Client: What is the target, and where does the binder sit?

Consultant: It is a cupin domain protein from Methanomicrobiales. The binder, a nanobody, is modelled against several strands and an adjoining loop, where aromatic and positively charged side chains lie close together.

Client: Here is the target sequence: MKITRLFTGSDDRSHFEDIEIPFEPREAFGFFTIPEPAKAVFFRENPPGYVYPWHTVVCREYVVVIDGEAEIEAGSGEKRTFKKGDVLLAEDLTGQGHRTRVLGKKVWRQLFVTLP

And the starting nanobody: QLQLVETGGGLVKPGGSLRLSCVVSGFTFSDPIMAWVRQAPGKELEWVSSINPKTGSTVYEDSVKGRFTISTDNAKNTLYLQMSSLKPEDTAVYYCAREDQHGGGPPRIHWGQGTQVTVSS

Computed backbone of the complex, before any changes:
């Protein structure tokens, strides 16, 4: 399963990286990723036109886009757009962090899974 | 306890200026985002501007860009909104808000009681 990782590089700037999460066979039950411990699950919505200023995350987290579209700018200067079905692993705990801008006319709806 | 108290609202003519202040008291462990949010009569809450006091990063809703300036004075634990070129459509109750990012769950939002801004000829 292909997802986007956002992390702090050795230059103290955040960077995007494409990563693969492999599916493993589990005999007759199908194919599963390796389970990860999680702390909490919650949903968030941001209205159209909302801008979240430069910040870091306070813990590692998955962000699953349920609906809407947003642009995320990494400290590297790279910008990526995230839309319905995209998965982000946010791990930029230090440094400049990232900035998020909600695009379009839809509410930006997200599922968060926080990690230890 | 964390408290947010807004001041500086009032009546002003179109084209005028006001400076809103929000004094923050109390202590929390977090990386806050501070914001101004407004509510015009009969309307929903509208985000106006945000600042990350740690990084100094500021962001604005499009209709206030170039007219409003958000800032902080960390020594005074105070958030400001400098408003200029005010228009009748800026009439609203203005709220100071603090978003505490919390790694164990959803962000906690703290609100002030609001200050009235009225722009009228």

Consultant: Numbering runs sequentially along each chain, without an antibody scheme. All structures and binding effects here are computed, and would take experiments to confirm.

Client: In the binder's CDR3, G105 grazes target A40 and F42. Does G105V disrupt association?

Consultant: Yes, predicted association suffers, and no reliable pose emerges. The loop may need glycine's small size or flexibility. The starting design remains our template, the best so far, on which edits are made.

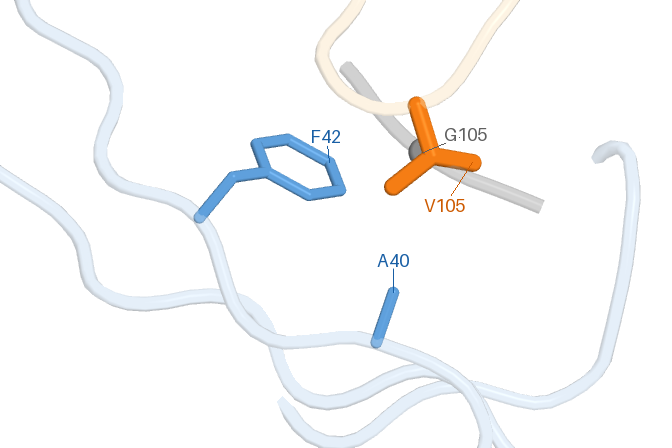
G105V near target A40 and F42, with the old side chain gray, the new one orange and target residues blue. These views use one predicted model apiece and draw its polar contacts as dashes; the discussion ignores those that don't recur across predictions.

Client: S57 in CDR2 rests against target W54 and hydrogen-bonds to its backbone. Would an S57D variant lose grip?

Consultant: No, its predicted grip tightens, and it becomes the template. Aspartate keeps both contacts, packs against target P53 and forms a salt bridge with target R99. Elsewhere, the binder's T58 backbone bonds to R99, and its Q101 to the target's T56 backbone. Pairing opposite charges probably anchors CDR2.

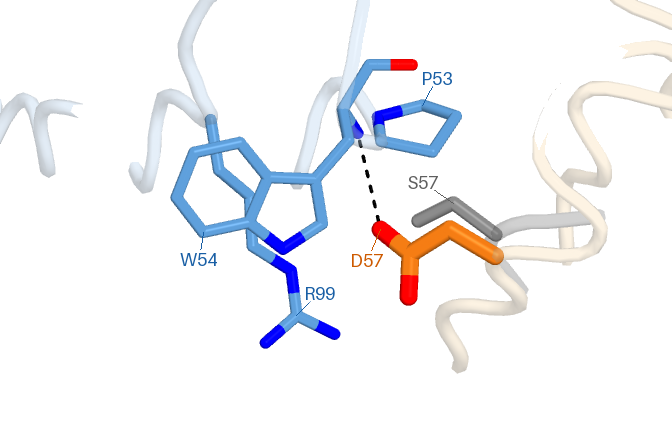
S57D with target P53, W54 and R99.

Client: In CDR3, H102 brushes target V58, while the G103 backbone hydrogen-bonds to target K39. What's the verdict on H102I with G103A?

Consultant: Favourable: predicted binding improves, and both edits join the template. I102 still only brushes V58, and A103 trades the K39 bond for faint contact with target V58 and C59. These contacts don't explain the gain, and neither edit can be credited alone.

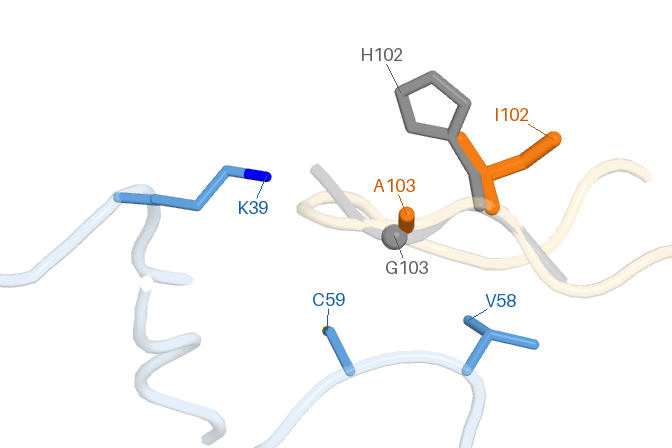
H102I and G103A with target K39, V58 and C59.

Client: Binder D57 now engages target P53, W54 and R99. Does D57T disrupt association?

Consultant: Yes, severely in the prediction, leaving no trustworthy pose. Threonine has no charge to pair with R99, and its branching may fit poorly.

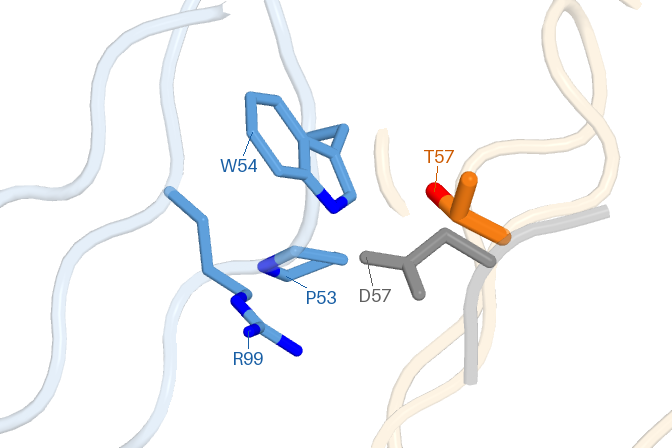
D57T with target P53, W54 and R99.

Client: E99 in CDR3 forms a salt bridge with target R44 and a hydrogen bond with target Y52. Would an E99L variant lose grip?

Consultant: Yes, its grip is expected to loosen greatly, and its placement is uncertain. Leucine can make neither polar interaction, which likely explains the loss.

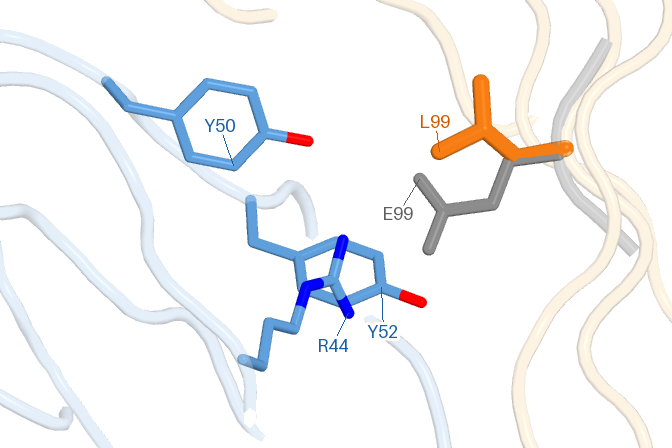
E99L overlaid on the template's pose, with target R44, Y50 and Y52.

Client: G104 in CDR3 lightly touches target K39, A40, C59 and T114. What's the verdict on G104L?

Consultant: Unfavourable, with much weaker predicted binding. Leucine packs against K39, and binder A103 settles against C59 and bonds through its backbone to T114. However, binder E99 loses its bond to target Y52, so the added bulk may shift the loop at a neighbouring anchor's expense.

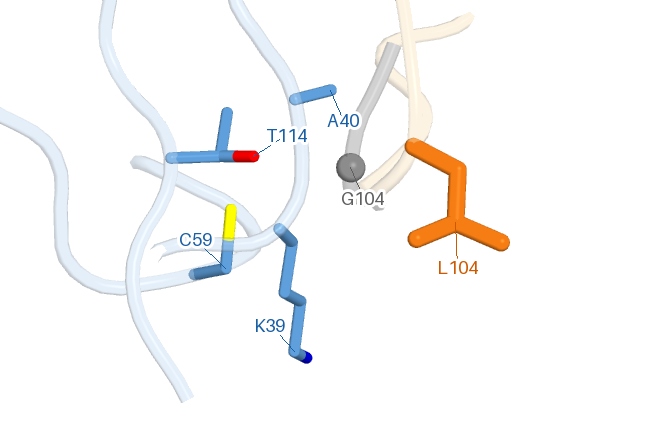
G104L with target K39, A40, C59 and T114.

Client: S50 in CDR2 sits against target P53. Does S50N disrupt association?

Consultant: No, predicted association is about the same, so the template keeps serine. Asparagine retains P53, packs against and hydrogen-bonds to target Y50, and bonds to the target's V51 backbone. Binder P107 also meets target F42. The new bonds may only repay the cost of taking polar groups out of water.

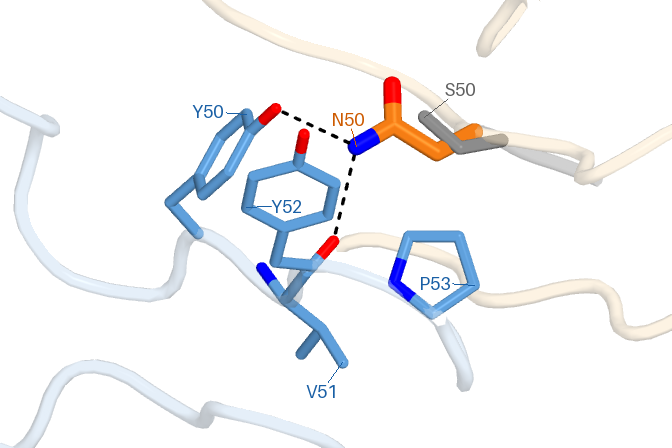
S50N with target Y50, V51, Y52 and P53.

Client: Binder S50 and D57 both touch target P53, with D57 also holding W54 and R99. Would a variant with S50I and D57E lose grip?

Consultant: Yes, its modelled grip loosens. Isoleucine adds packing against target Y50, glutamate keeps aspartate's contacts, and binder P107 meets target F42. But the binder's framework W47 leaves target V51, and its T58 backbone releases target R99. The larger side chains may nudge the surfaces apart, though their effects can't be separated.

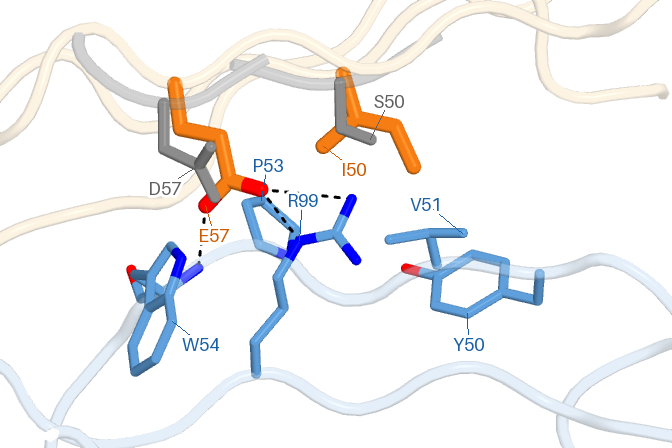
S50I and D57E with target Y50, V51, P53, W54 and R99.

Client: Binder D57 pairs with target R99, and P106 in CDR3 lies against target F42. What's the verdict on D57M with P106I?

Consultant: Strongly unfavourable for predicted binding, with no dependable pose. Methionine removes the charge and isoleucine removes proline's backbone constraint; either could matter.

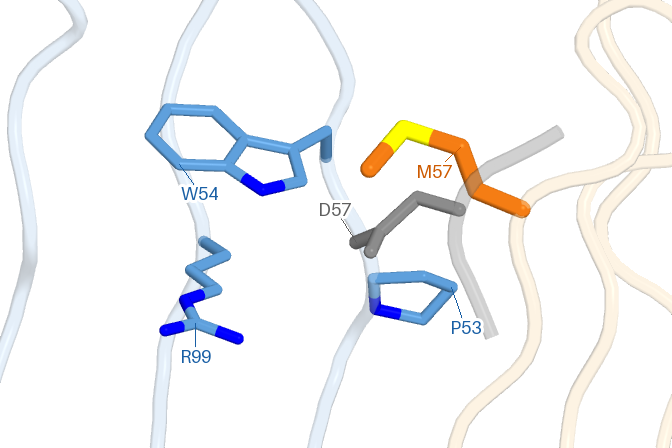
D57M with target P53, W54 and R99.

Client: Does D57Q alone, at that binder contact with target P53, W54 and R99, disrupt association?

Consultant: Yes, computed association falls sharply, and the pose is unresolved. Glutamine can hydrogen-bond but is longer and neutral, suggesting that polarity alone is insufficient here.

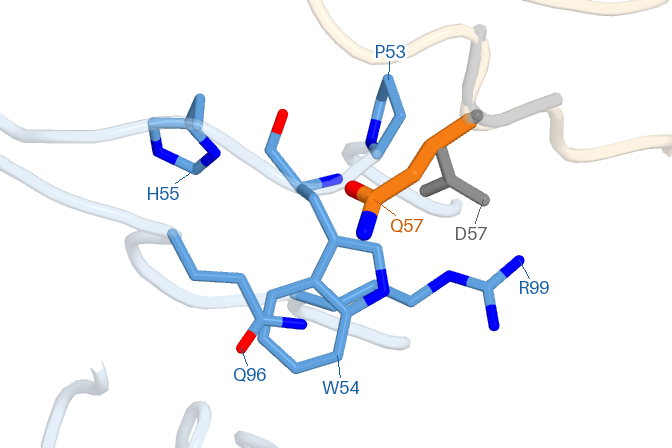
D57Q overlaid on the template's pose, with target P53, W54, H55, Q96 and R99.

Client: Binder E99 links target R44 and Y52. If the E99Q variant were made, would it lose grip?

Consultant: Yes, a looser grip is predicted. Glutamine keeps the Y52 hydrogen bond but loses the R44 salt bridge. With shape nearly unchanged, this points to the charge, while the surviving bond may explain why it fares less badly than leucine.

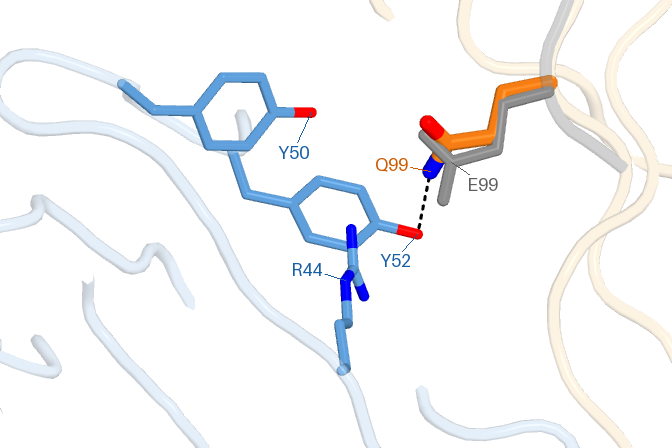
E99Q with target R44, Y50 and Y52.

Client: Binder D57 holds target P53, W54 and R99, while binder G104 skims target K39, A40, C59 and T114. What's the verdict on D57L with G104L?

Consultant: Unfavourable: predicted binding is far weaker, with no credible placement. G104L is already damaging alone, so the cost of D57L can't be isolated.

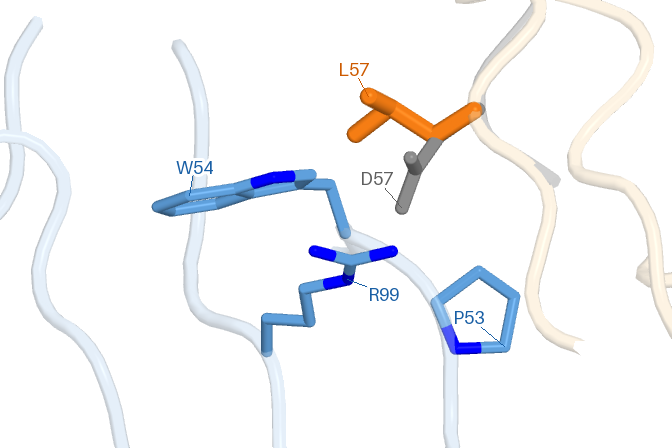
D57L overlaid on the template's pose, with target P53, W54 and R99.

Client: T55 in CDR2 only just reaches target W54. Does T55N disrupt association?

Consultant: No, predicted association is promoted, and the template takes up this edit. Asparagine hydrogen-bonds to the W54 backbone, joining binder N52 and D57 there. Its amide probably reaches where threonine's shorter side chain cannot.

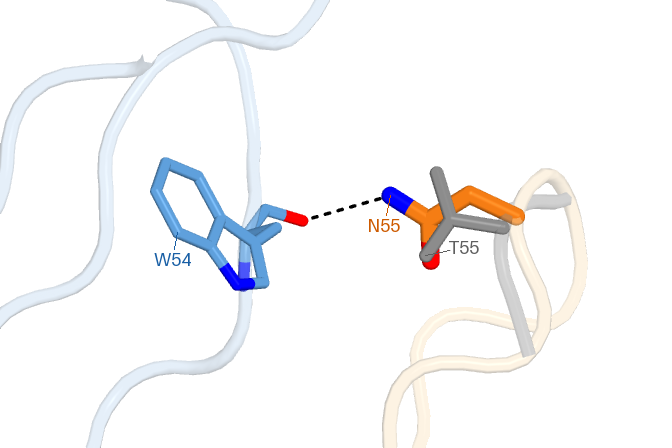
T55N with target W54.

Client: In this template, the G104 backbone bonds to target T114, and D57 still pairs with target R99. Would a variant with D57F and G104R lose grip?

Consultant: Yes, its predicted grip loosens drastically, and no clear pose remains. Phenylalanine cannot form the salt bridge, and arginine may crowd CDR3 or repel target K39. Either edit could be responsible.

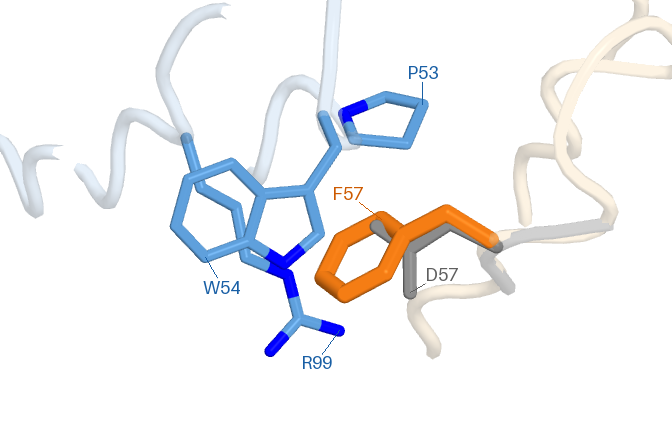
D57F overlaid on the template's pose, with target P53, W54 and R99.

Client: Q101 in CDR3 bonds to the target's T56 backbone and leans on its V58. What's the verdict on Q101F?

Consultant: Unfavourable, with weaker computed binding. The ring packs against target Y52, H55 and V58, but that broader contact apparently doesn't replace the hydrogen bond.

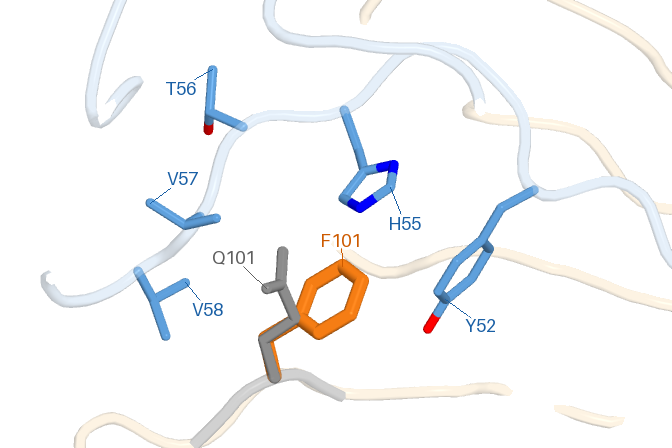
Q101F with target Y52, H55, T56, V57 and V58.

Client: I33 in CDR1 nestles against target Y52 and P53, and binder P106 against target F42. Does I33S with P106V disrupt association?

Consultant: Yes, heavily in the model, which gives no reliable pose. Serine offers less nonpolar surface and valine may relax CDR3's shape, but neither edit is seen alone.

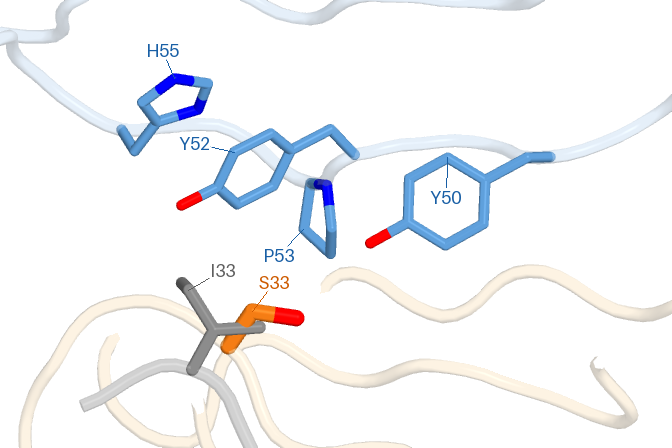
I33S with target Y50, Y52, P53 and H55.

Client: Would an I33W variant, changing that same contact with target Y52 and P53, lose grip?

Consultant: Yes, a much looser grip is expected, with placement uncertain. Tryptophan is hydrophobic too, but probably too bulky for the space isoleucine fills.

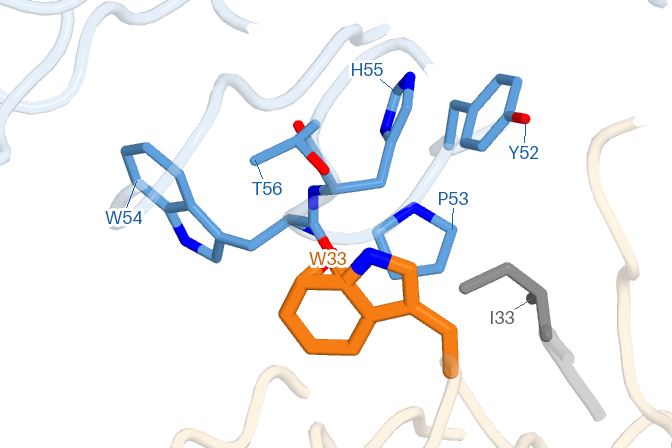
I33W with target Y52, P53, W54, H55 and T56.

Client: Returning to binder Q101, which contacts target T56 and V58, what's the verdict on Q101V?

Consultant: Unfavourable: predicted binding weakens. Valine keeps the V58 packing but loses the T56 bond. Since a small and a large nonpolar residue both fall short, that bond probably matters.

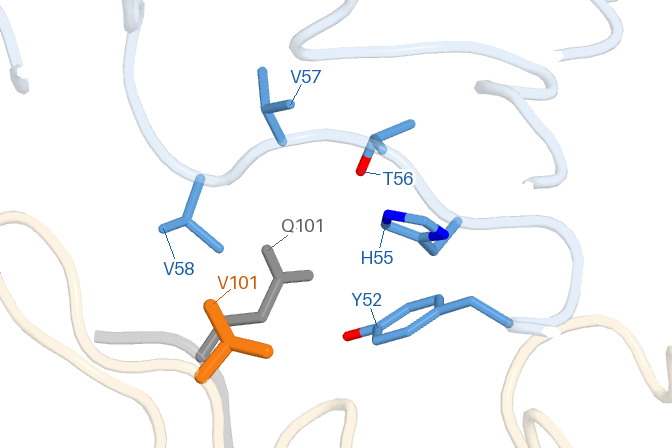
Q101V with target Y52, H55, T56, V57 and V58.

Client: V59 in CDR2 covers target V51 and P53, while binder Q101 holds target T56 and V58. Does V59Y with Q101P disrupt association?

Consultant: Yes, predicted association is much poorer. Tyrosine keeps valine's contacts and adds packing and a hydrogen bond to target R99, while binder S50 bonds to the target's V51 backbone. Yet binder D57 and T58 both lose their links to R99, and proline keeps V58 but drops T56. Tyrosine may displace better partners of R99, though proline could share the blame.

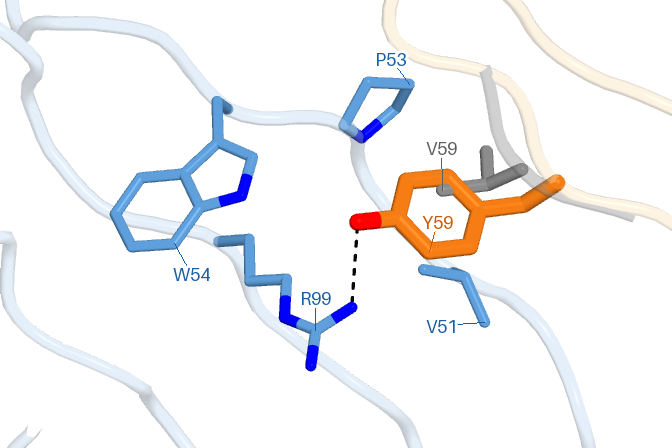
V59Y with target V51, P53, W54 and R99.

Client: Which design is best overall?

Consultant: The template carrying T55N, S57D, H102I and G103A. Its predicted binding is far better than the starting design's, with moderate confidence in the modelled interface.

Its sequence is: QLQLVETGGGLVKPGGSLRLSCVVSGFTFSDPIMAWVRQAPGKELEWVSSINPKNGDTVYEDSVKGRFTISTDNAKNTLYLQMSSLKPEDTAVYYCAREDQIAGGPPRIHWGQGTQVTVSS

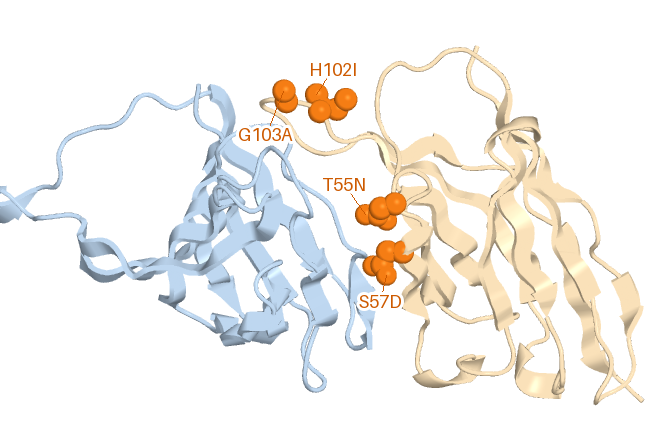
The whole final complex, with the target pale blue, the binder pale orange and side chains that differ from the start as orange spheres.

Client: What does this target want from a binder?

Consultant: The predictions favour two acidic anchors: binder D57 facing target R99, and binder E99 facing target R44 and Y52. They also favour amides that reach the backbone of the target's loop, with binder N52 and N55 at W54 and binder Q101 at T56.

Around these, the modelled packing comes from binder I33, W47, S50 and V59 along the target stretch from G49 to P53, and from binder P106 against target F42. Binder I102 and A103 are favoured as a pair, for unclear reasons.

In the binder, the predictions argue against neutralising either anchor, enlarging G104 or G105, putting tryptophan at 33, or making 101 nonpolar. Extra contacts are a poor trade when they cost an existing salt bridge or hydrogen bond.